Engineer: The target is the phosphatase PhoE from Insulibacter thermoxylanivorax.

Target sequence: MTILGLIRHGVTDWNAAGKIQGQTDIPLNSEGRRQAEVLADWLQQDGIPWDAIYSSDLQRAYKTASIIADTLQLPQVQIDPRIRERSFGHAEGLTAEERVARYGESLEGAGMEAEERIIARGKQFLDDLLSAKSGKRILIVSHGGFLKRFNKLLIPDLPDAYIDNASLTIVKQEGNGWALKLHNFVAHRIRD

Starting minibinder: MIKELIKAAMEAQTPLRRRATVYSIIEFISPENFDELSKVLNKLSDEEIEEVLEYLRKNYGFN

Structure prediction before any mutation:
């Protein structure tokens, strides 16, 4: 049965500053790289023989995935732009206060990607993944907003909860659904 | 949700995975205290983690 390991990228300077990143291509900072290294070490010790790793094409996700792939000696990271973060349009780079002041709480006029489009591209990615990698153990490195929606496609009863940087959620395919095996585990918080 | 995570912890095949799953359960139950609780959990042996899991199963695994 298929196993998915769902990972949010490590921290960036814009995470630390409270700025919306969306599809703006902000790199990991030094702490984000450390977080990815700690998670990679944990995954190696955990001992699941992961078969492949996917990433969005945004550099913060790709670098997180590359660090993990190097430690686990996995094949080259497979990039898929369908697992990018939600686009926040003109609100990207704003803090919470600035975006509310400029666009209001609804962000009307910012050009934000519609909820339905995030869900649709996530479903397309999932369908293609399951067709190509049935019965495999696959790591997926993506973003908080995307994973919030993607994880609910897999487990509809998940509560709305913040997904931490460099967190790991593991789900295993059971019948026509998915069983939650690990949720929002943060290796660097535990080891420090 | 807590019941599913407890089941996953009981089924975990390694002490490392069981420990991580217990941490996930504790964070879900008490997110505001988790930073302090995780420091305590870090000092526990794998056997003590299993005792924590049994406590969680008894107190949160049944309705």
């Amino acid at each position: 049965m298929t196993i998915l390991g769902l990972i949010r990228h490590g921290v960036t300077d814009w995470n630390a500053a409270g700025k919306i990143q969306g599809q703006t291509d902000i790199p990991l900072n030094s702490e984000g790289r450390r977080q990815a290294e700690v998670l990679a070490d944990w995954l190696q010790q955990d001992g699941i023989p992961w078969d492949a790793i996917y990433s969005s094409d945004l550099q913060r996700a790709y670098k997180t995935a590359s660090i993990i792939a190097d430690t686990l000696q996995l094949p080259q990271v497979q990039i898929d732009p369908r697992i990018r973060e939600r686009s926040f349009g003109h609100a990207e780079g704003l803090t919470a206060e600035e975006r509310v002041a400029r666009y209001g709480e609804s962000l009307e006029g910012a050009g934000m990607e519609a909820e339905e489009r995030i869900i649709a591209r996530g479903k397309q990615f999932l369908d293609d993944l399951l067709s190509a990698k049935s019965g495999k153990r696959i790591l997926i490195v993506s973003h908080g907003g995307f994973l919030k929606r993607f994880n609910k496609l897999l487990i509809p009863d998940l509560p709305d909860a913040y997904i931490d940087n460099a967190s790991l959620t593991i789900v295993k395919q059971e019948g026509n659904g998915w069983a939650l095996k690990l949720h929002n585990f943060v290796a660097h918080r535990i080891r420090d | 949700m807590i019941k599913e995570l407890i089941k996953a912890a009981m089924e975990a095949q390694t002490p490392l995975r069981r420990r991580a799953t217990v941490y996930s359960i504790i964070e879900f139950i008490s997110p505001e205290n988790f930073d302090e609780l995780s420091k305590v959990l870090n000092k526990l042996s794998d056997e003590e983690i299993e005792e924590v899991l049994e406590y969680l199963r008894k107190n949160y695994g049944f309705n």

Analyst: All structures here are models, so every effect on binding is a prediction rather than a measurement.

Engineer: Take A20V+F34W. The binder's A20 rests against target W42 and F185, and its F34 against target R189 and I190. What happens?

Analyst: Predicted affinity is far lower, and the variant has no reliable binding pose. Both substitutions add bulk, so crowding is plausible, but their effects can't be separated.

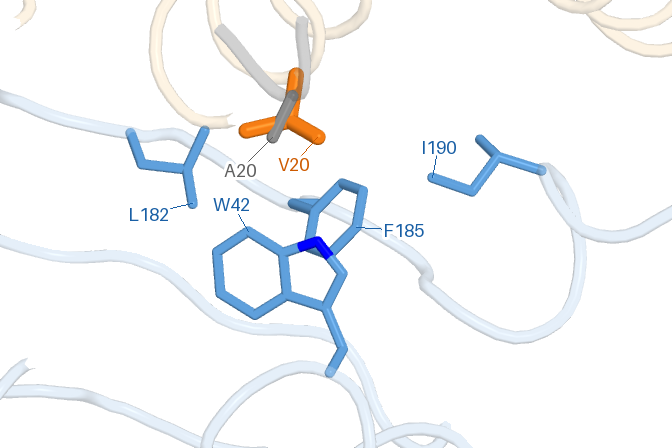
A20V near target W42, L182, F185 and I190, with the old side chain gray, the new one orange and target residues blue. Dashes in these pictures mark polar contacts in a single prediction; some don't hold up in repeat predictions, and the text doesn't count them.

Engineer: What about R17K+T21E? R17 forms a salt bridge with target D46, while T21 only grazes target K181 and L182.

Analyst: The pair is expected to reduce affinity sharply. No dependable pose emerges to show whether the altered positive group or the new negative charge matters more.

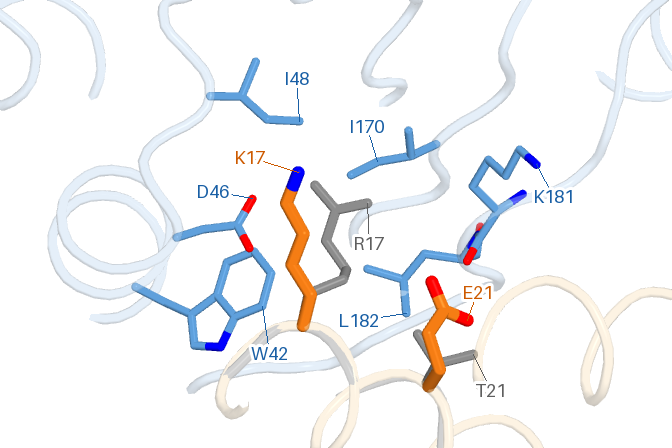
R17K+T21E overlaid on the parent's pose, with target W42, D46, I48, I170, K181 and L182.

Engineer: Suppose that lightly touching threonine becomes leucine, T21L.

Analyst: Predicted affinity is lower. Leucine does pack against target L182, but the site may suit a small polar residue better. Extra contact need not mean a better fit.

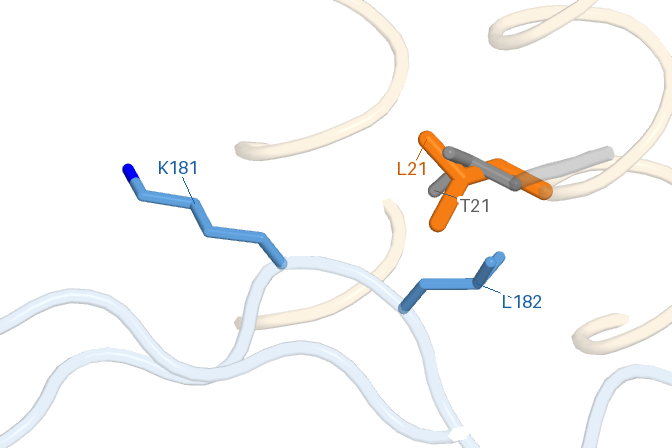
T21L beside target K181 and L182.

Engineer: In the binder's first helix, L5 lies against target L180. How does L5F fare?

Analyst: It is expected to reduce affinity. Phenylalanine keeps L180 and reaches target H183, but the binder's M1 loses its contact with L180. The larger ring may displace its neighbor.

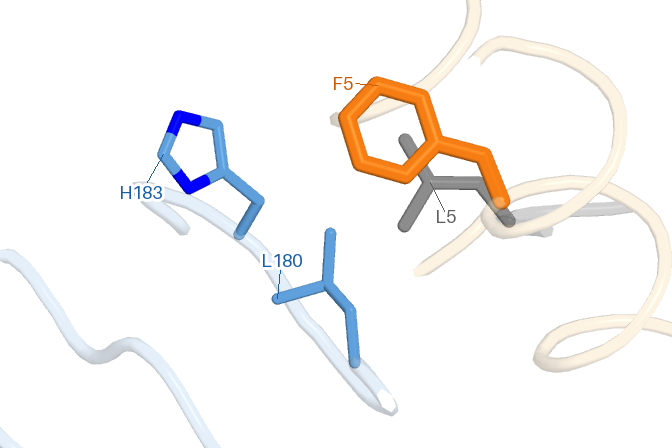
L5F with target L180 and H183.

Engineer: And L16P? That leucine, in the second helix, packs against target W42, Q45 and D46.

Analyst: Predicted affinity is much lower, with no trustworthy pose. Proline lacks leucine's reach and a backbone NH, so it may disturb both the packing and the helix.

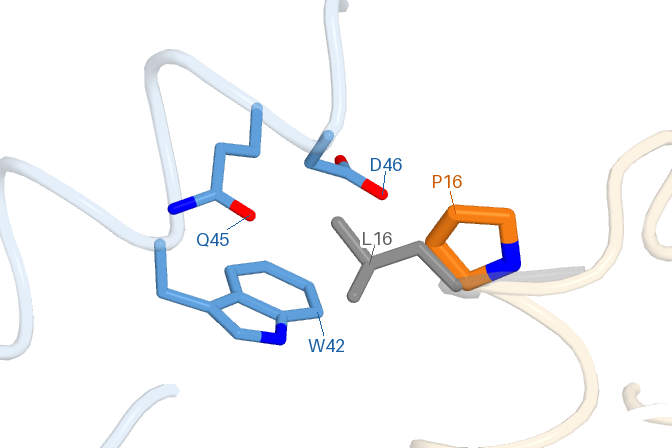
L16P overlaid on the parent's pose, with target W42, Q45 and D46.

Engineer: Consider E11V+E27A. E11 pairs with target K181, and E27 pairs with target R189 while lying near the like-charged target D164.

Analyst: Together they are expected to reduce affinity greatly, and the binder's placement becomes uncertain. Losing the salt bridges probably outweighs any relief from repulsion, though neither substitution can be singled out.

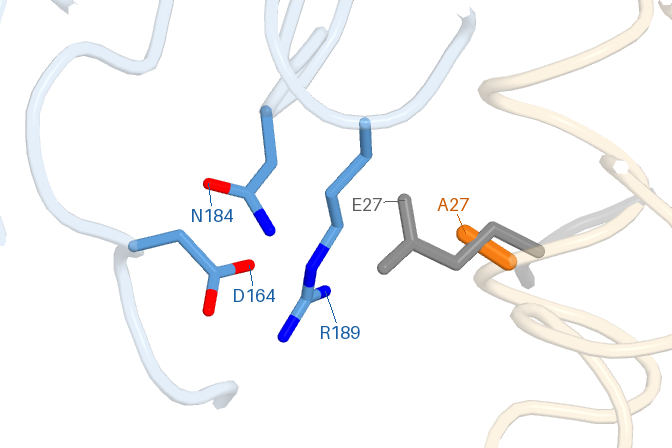
E27A with target D164, N184 and R189.

Engineer: What does R17K do alone, at the salt bridge to target D46?

Analyst: Predicted affinity is far lower, enough to account for the loss with R17K+T21E. Lysine keeps the bridge and packs on target W42, so the contacts don't explain it. Arginine's broader hydrogen-bonding group may matter.

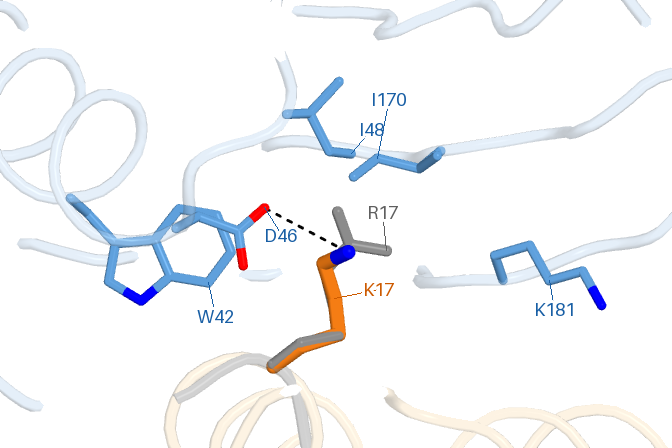
R17K among target W42, D46, I48, I170 and K181.

Engineer: How about T21L+L37K? T21 brushes target K181 and L182, and L37, in the third helix, makes no lasting target contact.

Analyst: This variant is expected to reduce affinity. L21 again packs on target L182, and K37 stays clear of the target. The result resembles T21L alone, with no sign of rescue.

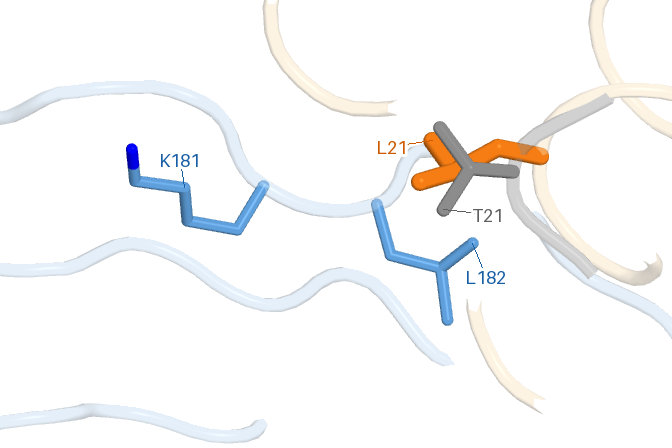
T21L from the paired variant, beside target K181 and L182.

Engineer: What if A20Y replaces the alanine facing target W42 and F185?

Analyst: Predicted affinity is drastically lower, and no convincing pose remains. This fits the valine-containing variant too: the target's aromatic rings probably leave room for little more than a methyl group.

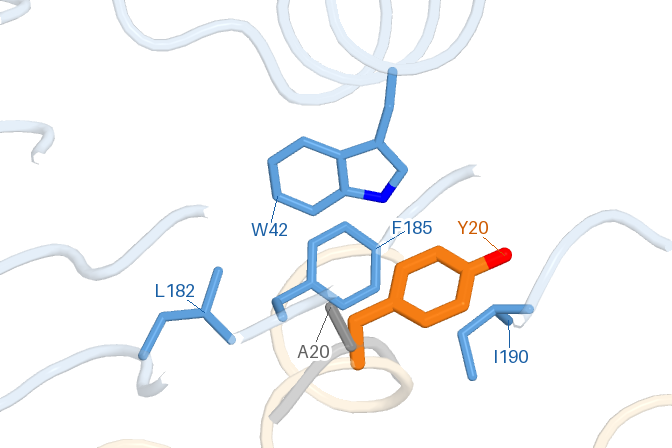
A20Y with target W42, L182, F185 and I190.

Engineer: Take F28I+S38L. F28 packs on target P159, while S38 barely reaches target R189 and I190.

Analyst: Predicted affinity is higher, and this becomes the parent sequence. I28 only skims target H183, but L38 packs along target R189. The binder's S24 now packs on H183 and its N42 hydrogen-bonds to the R189 backbone, while E11 loses its bridge to target K181. Leucine may suit the hydrocarbon stretch of arginine, but neither substitution can take sole credit.

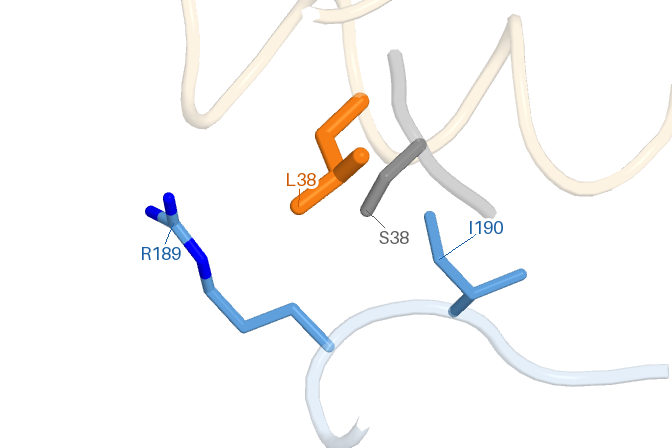
S38L beside target R189 and I190.

Engineer: On that parent, what does A8Q do? The alanine sits against target K181.

Analyst: It is expected to reduce affinity substantially. Glutamine still touches K181, but the binder's E4 comes near the like-charged target E174, and E27 loses its bridge to target R189. The longer side chain may shift the whole binder.

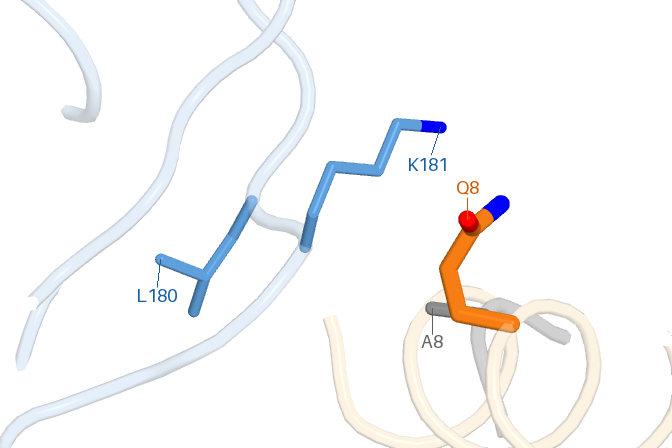
A8Q with target L180 and K181.

Engineer: And T21P, where threonine lightly meets target K181 and L182?

Analyst: Predicted affinity is much lower. Proline packs on L182, and binder R17 and E27 gain hydrogen bonds to the target's D46 backbone and N184, respectively. However, L16 leaves target D46, A20 leaves target W42, E27 loses target R189, and binder R19 approaches the like-charged target R191. Proline probably distorts this central helix.

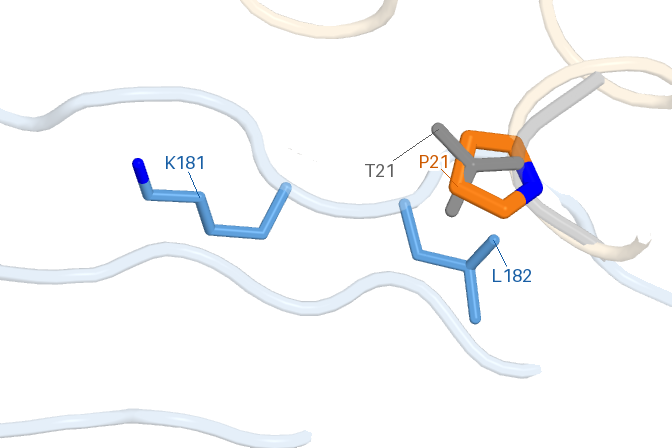
T21P beside target K181 and L182.

Engineer: What about L16E, at the leucine covering target W42, Q45 and D46?

Analyst: That is expected to reduce affinity. Glutamate hardly touches W42, and a negative charge probably fits poorly near D46. Again, E27 trades its target R189 bridge for a hydrogen bond to target N184, and R19 nears target R191.

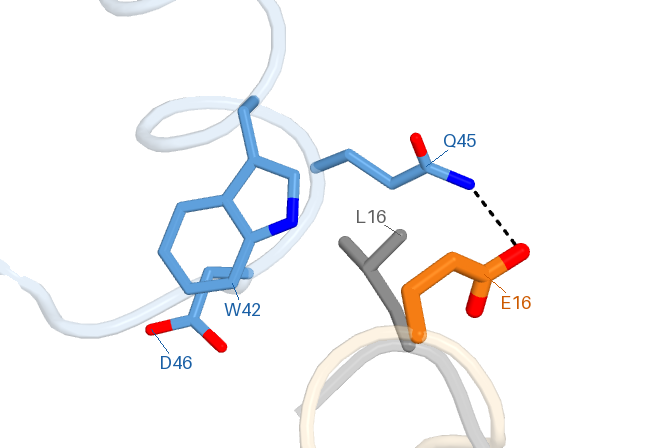
L16E with target W42, Q45 and D46.

Engineer: Consider L5I+Y23F. In this parent, L5 packs on target L180 and L182, and Y23 on target I190.

Analyst: Predicted affinity is far lower. Both replacements keep those contacts, and I5 adds target K181, so the cause isn't evident. Isoleucine's lower helix preference or the missing tyrosine hydroxyl could contribute.

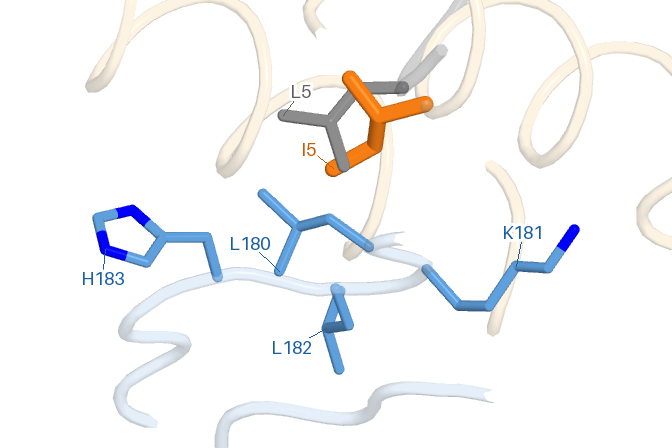
L5I with target L180, K181, L182 and H183.

Engineer: How does L16T fare against that same patch of target W42, Q45 and D46?

Analyst: Predicted affinity is lower. Threonine retains W42 and hydrogen-bonds to Q45, and binder N42 packs on target R191, but E27 again swaps target R189 for N184. Taken with proline and glutamate, this suggests position 16 needs leucine's hydrophobic reach in an intact helix.

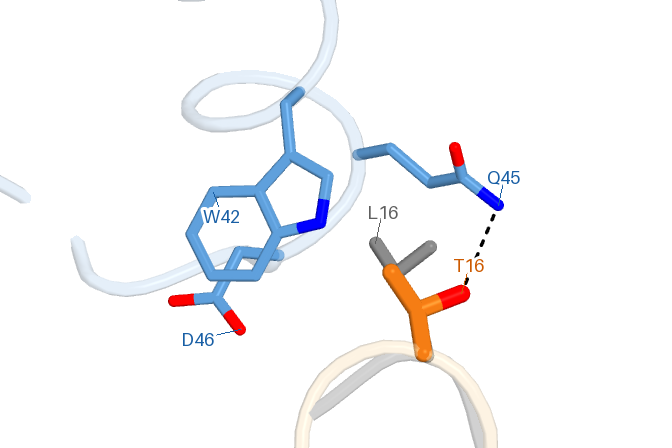
L16T with target W42, Q45 and D46.

Engineer: What about N33E? That third-helix asparagine has no steady contact with the target.

Analyst: It is expected to enhance affinity, and the variant becomes the parent sequence. Glutamate makes no steady contact either, so the interface offers no direct explanation. It might stabilize the helix or improve longer-range electrostatics.

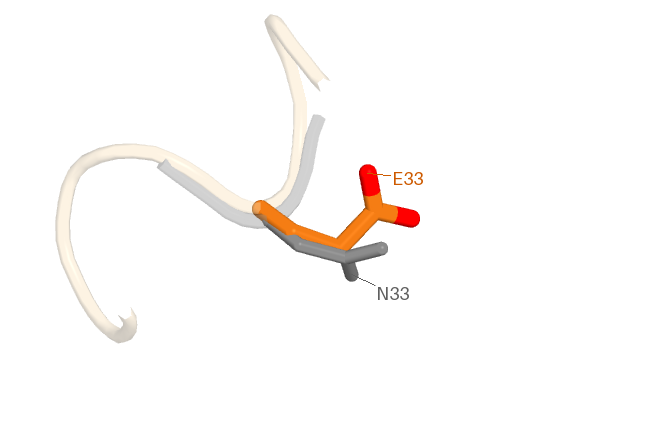
N33E, with no target residue close enough to draw.

Engineer: And L38I, where leucine lies along target R189?

Analyst: Predicted affinity is essentially unchanged, so the parent sequence keeps leucine. Isoleucine also packs on R189, suggesting that either branched shape fits.

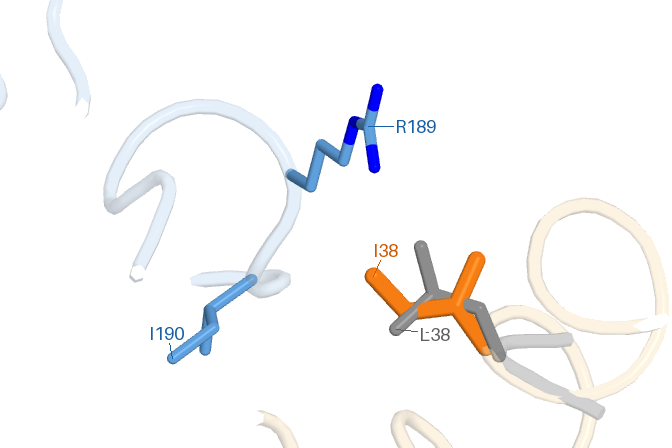
L38I beside target R189 and I190.

Engineer: Which design comes out best overall?

Analyst: The one carrying F28I+N33E+S38L. Its predicted affinity is far higher than that of the starting design, and its interface is modeled with confidence.

Final sequence: MIKELIKAAMEAQTPLRRRATVYSIIEIISPEEFDELLKVLNKLSDEEIEEVLEYLRKNYGFN

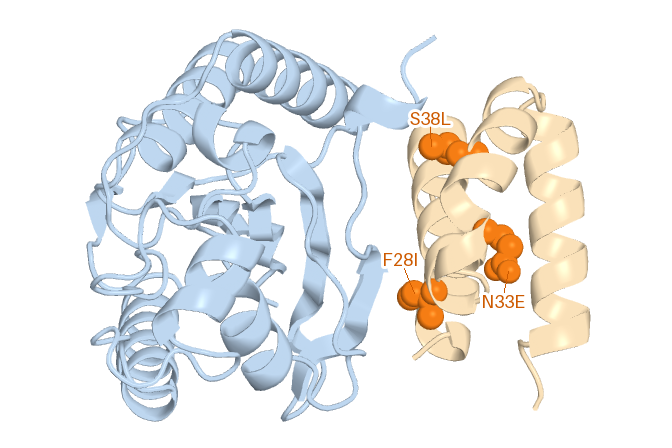
The final complex, with the target pale blue, the binder pale orange and side chains that differ from the start as orange spheres.

Engineer: So what does this target want from a binder?

Analyst: The predictions favor a closely fitted second helix: leucine at 16 against target W42, Q45 and D46, arginine at 17 for target D46, alanine at 20 against target W42 and F185, and threonine at 21. Farther along, binder S24 and I28 meet target H183, with serine hydrogen-bonding to its backbone. At the binder's N-terminal end, M1, L5 and a small A8 cover target L158, P159 and L180 through L182.

Around target R189, the favored arrangement combines acidic partners, binder E27 and D35, with leucine or isoleucine at 38 and a backbone hydrogen bond from binder N42. Binder Y23 and N42 pack on target I190. Away from the interface, glutamate is preferred to asparagine at 33.

The predictions argue against added bulk at 5, 8, 20 and 21, proline in the second helix, polar replacements at 16, and lysine at 17. Losing the bridge between binder E27 and target R189 repeatedly accompanies lower predicted affinity, so it looks worth preserving even when a substitution offers new contacts elsewhere.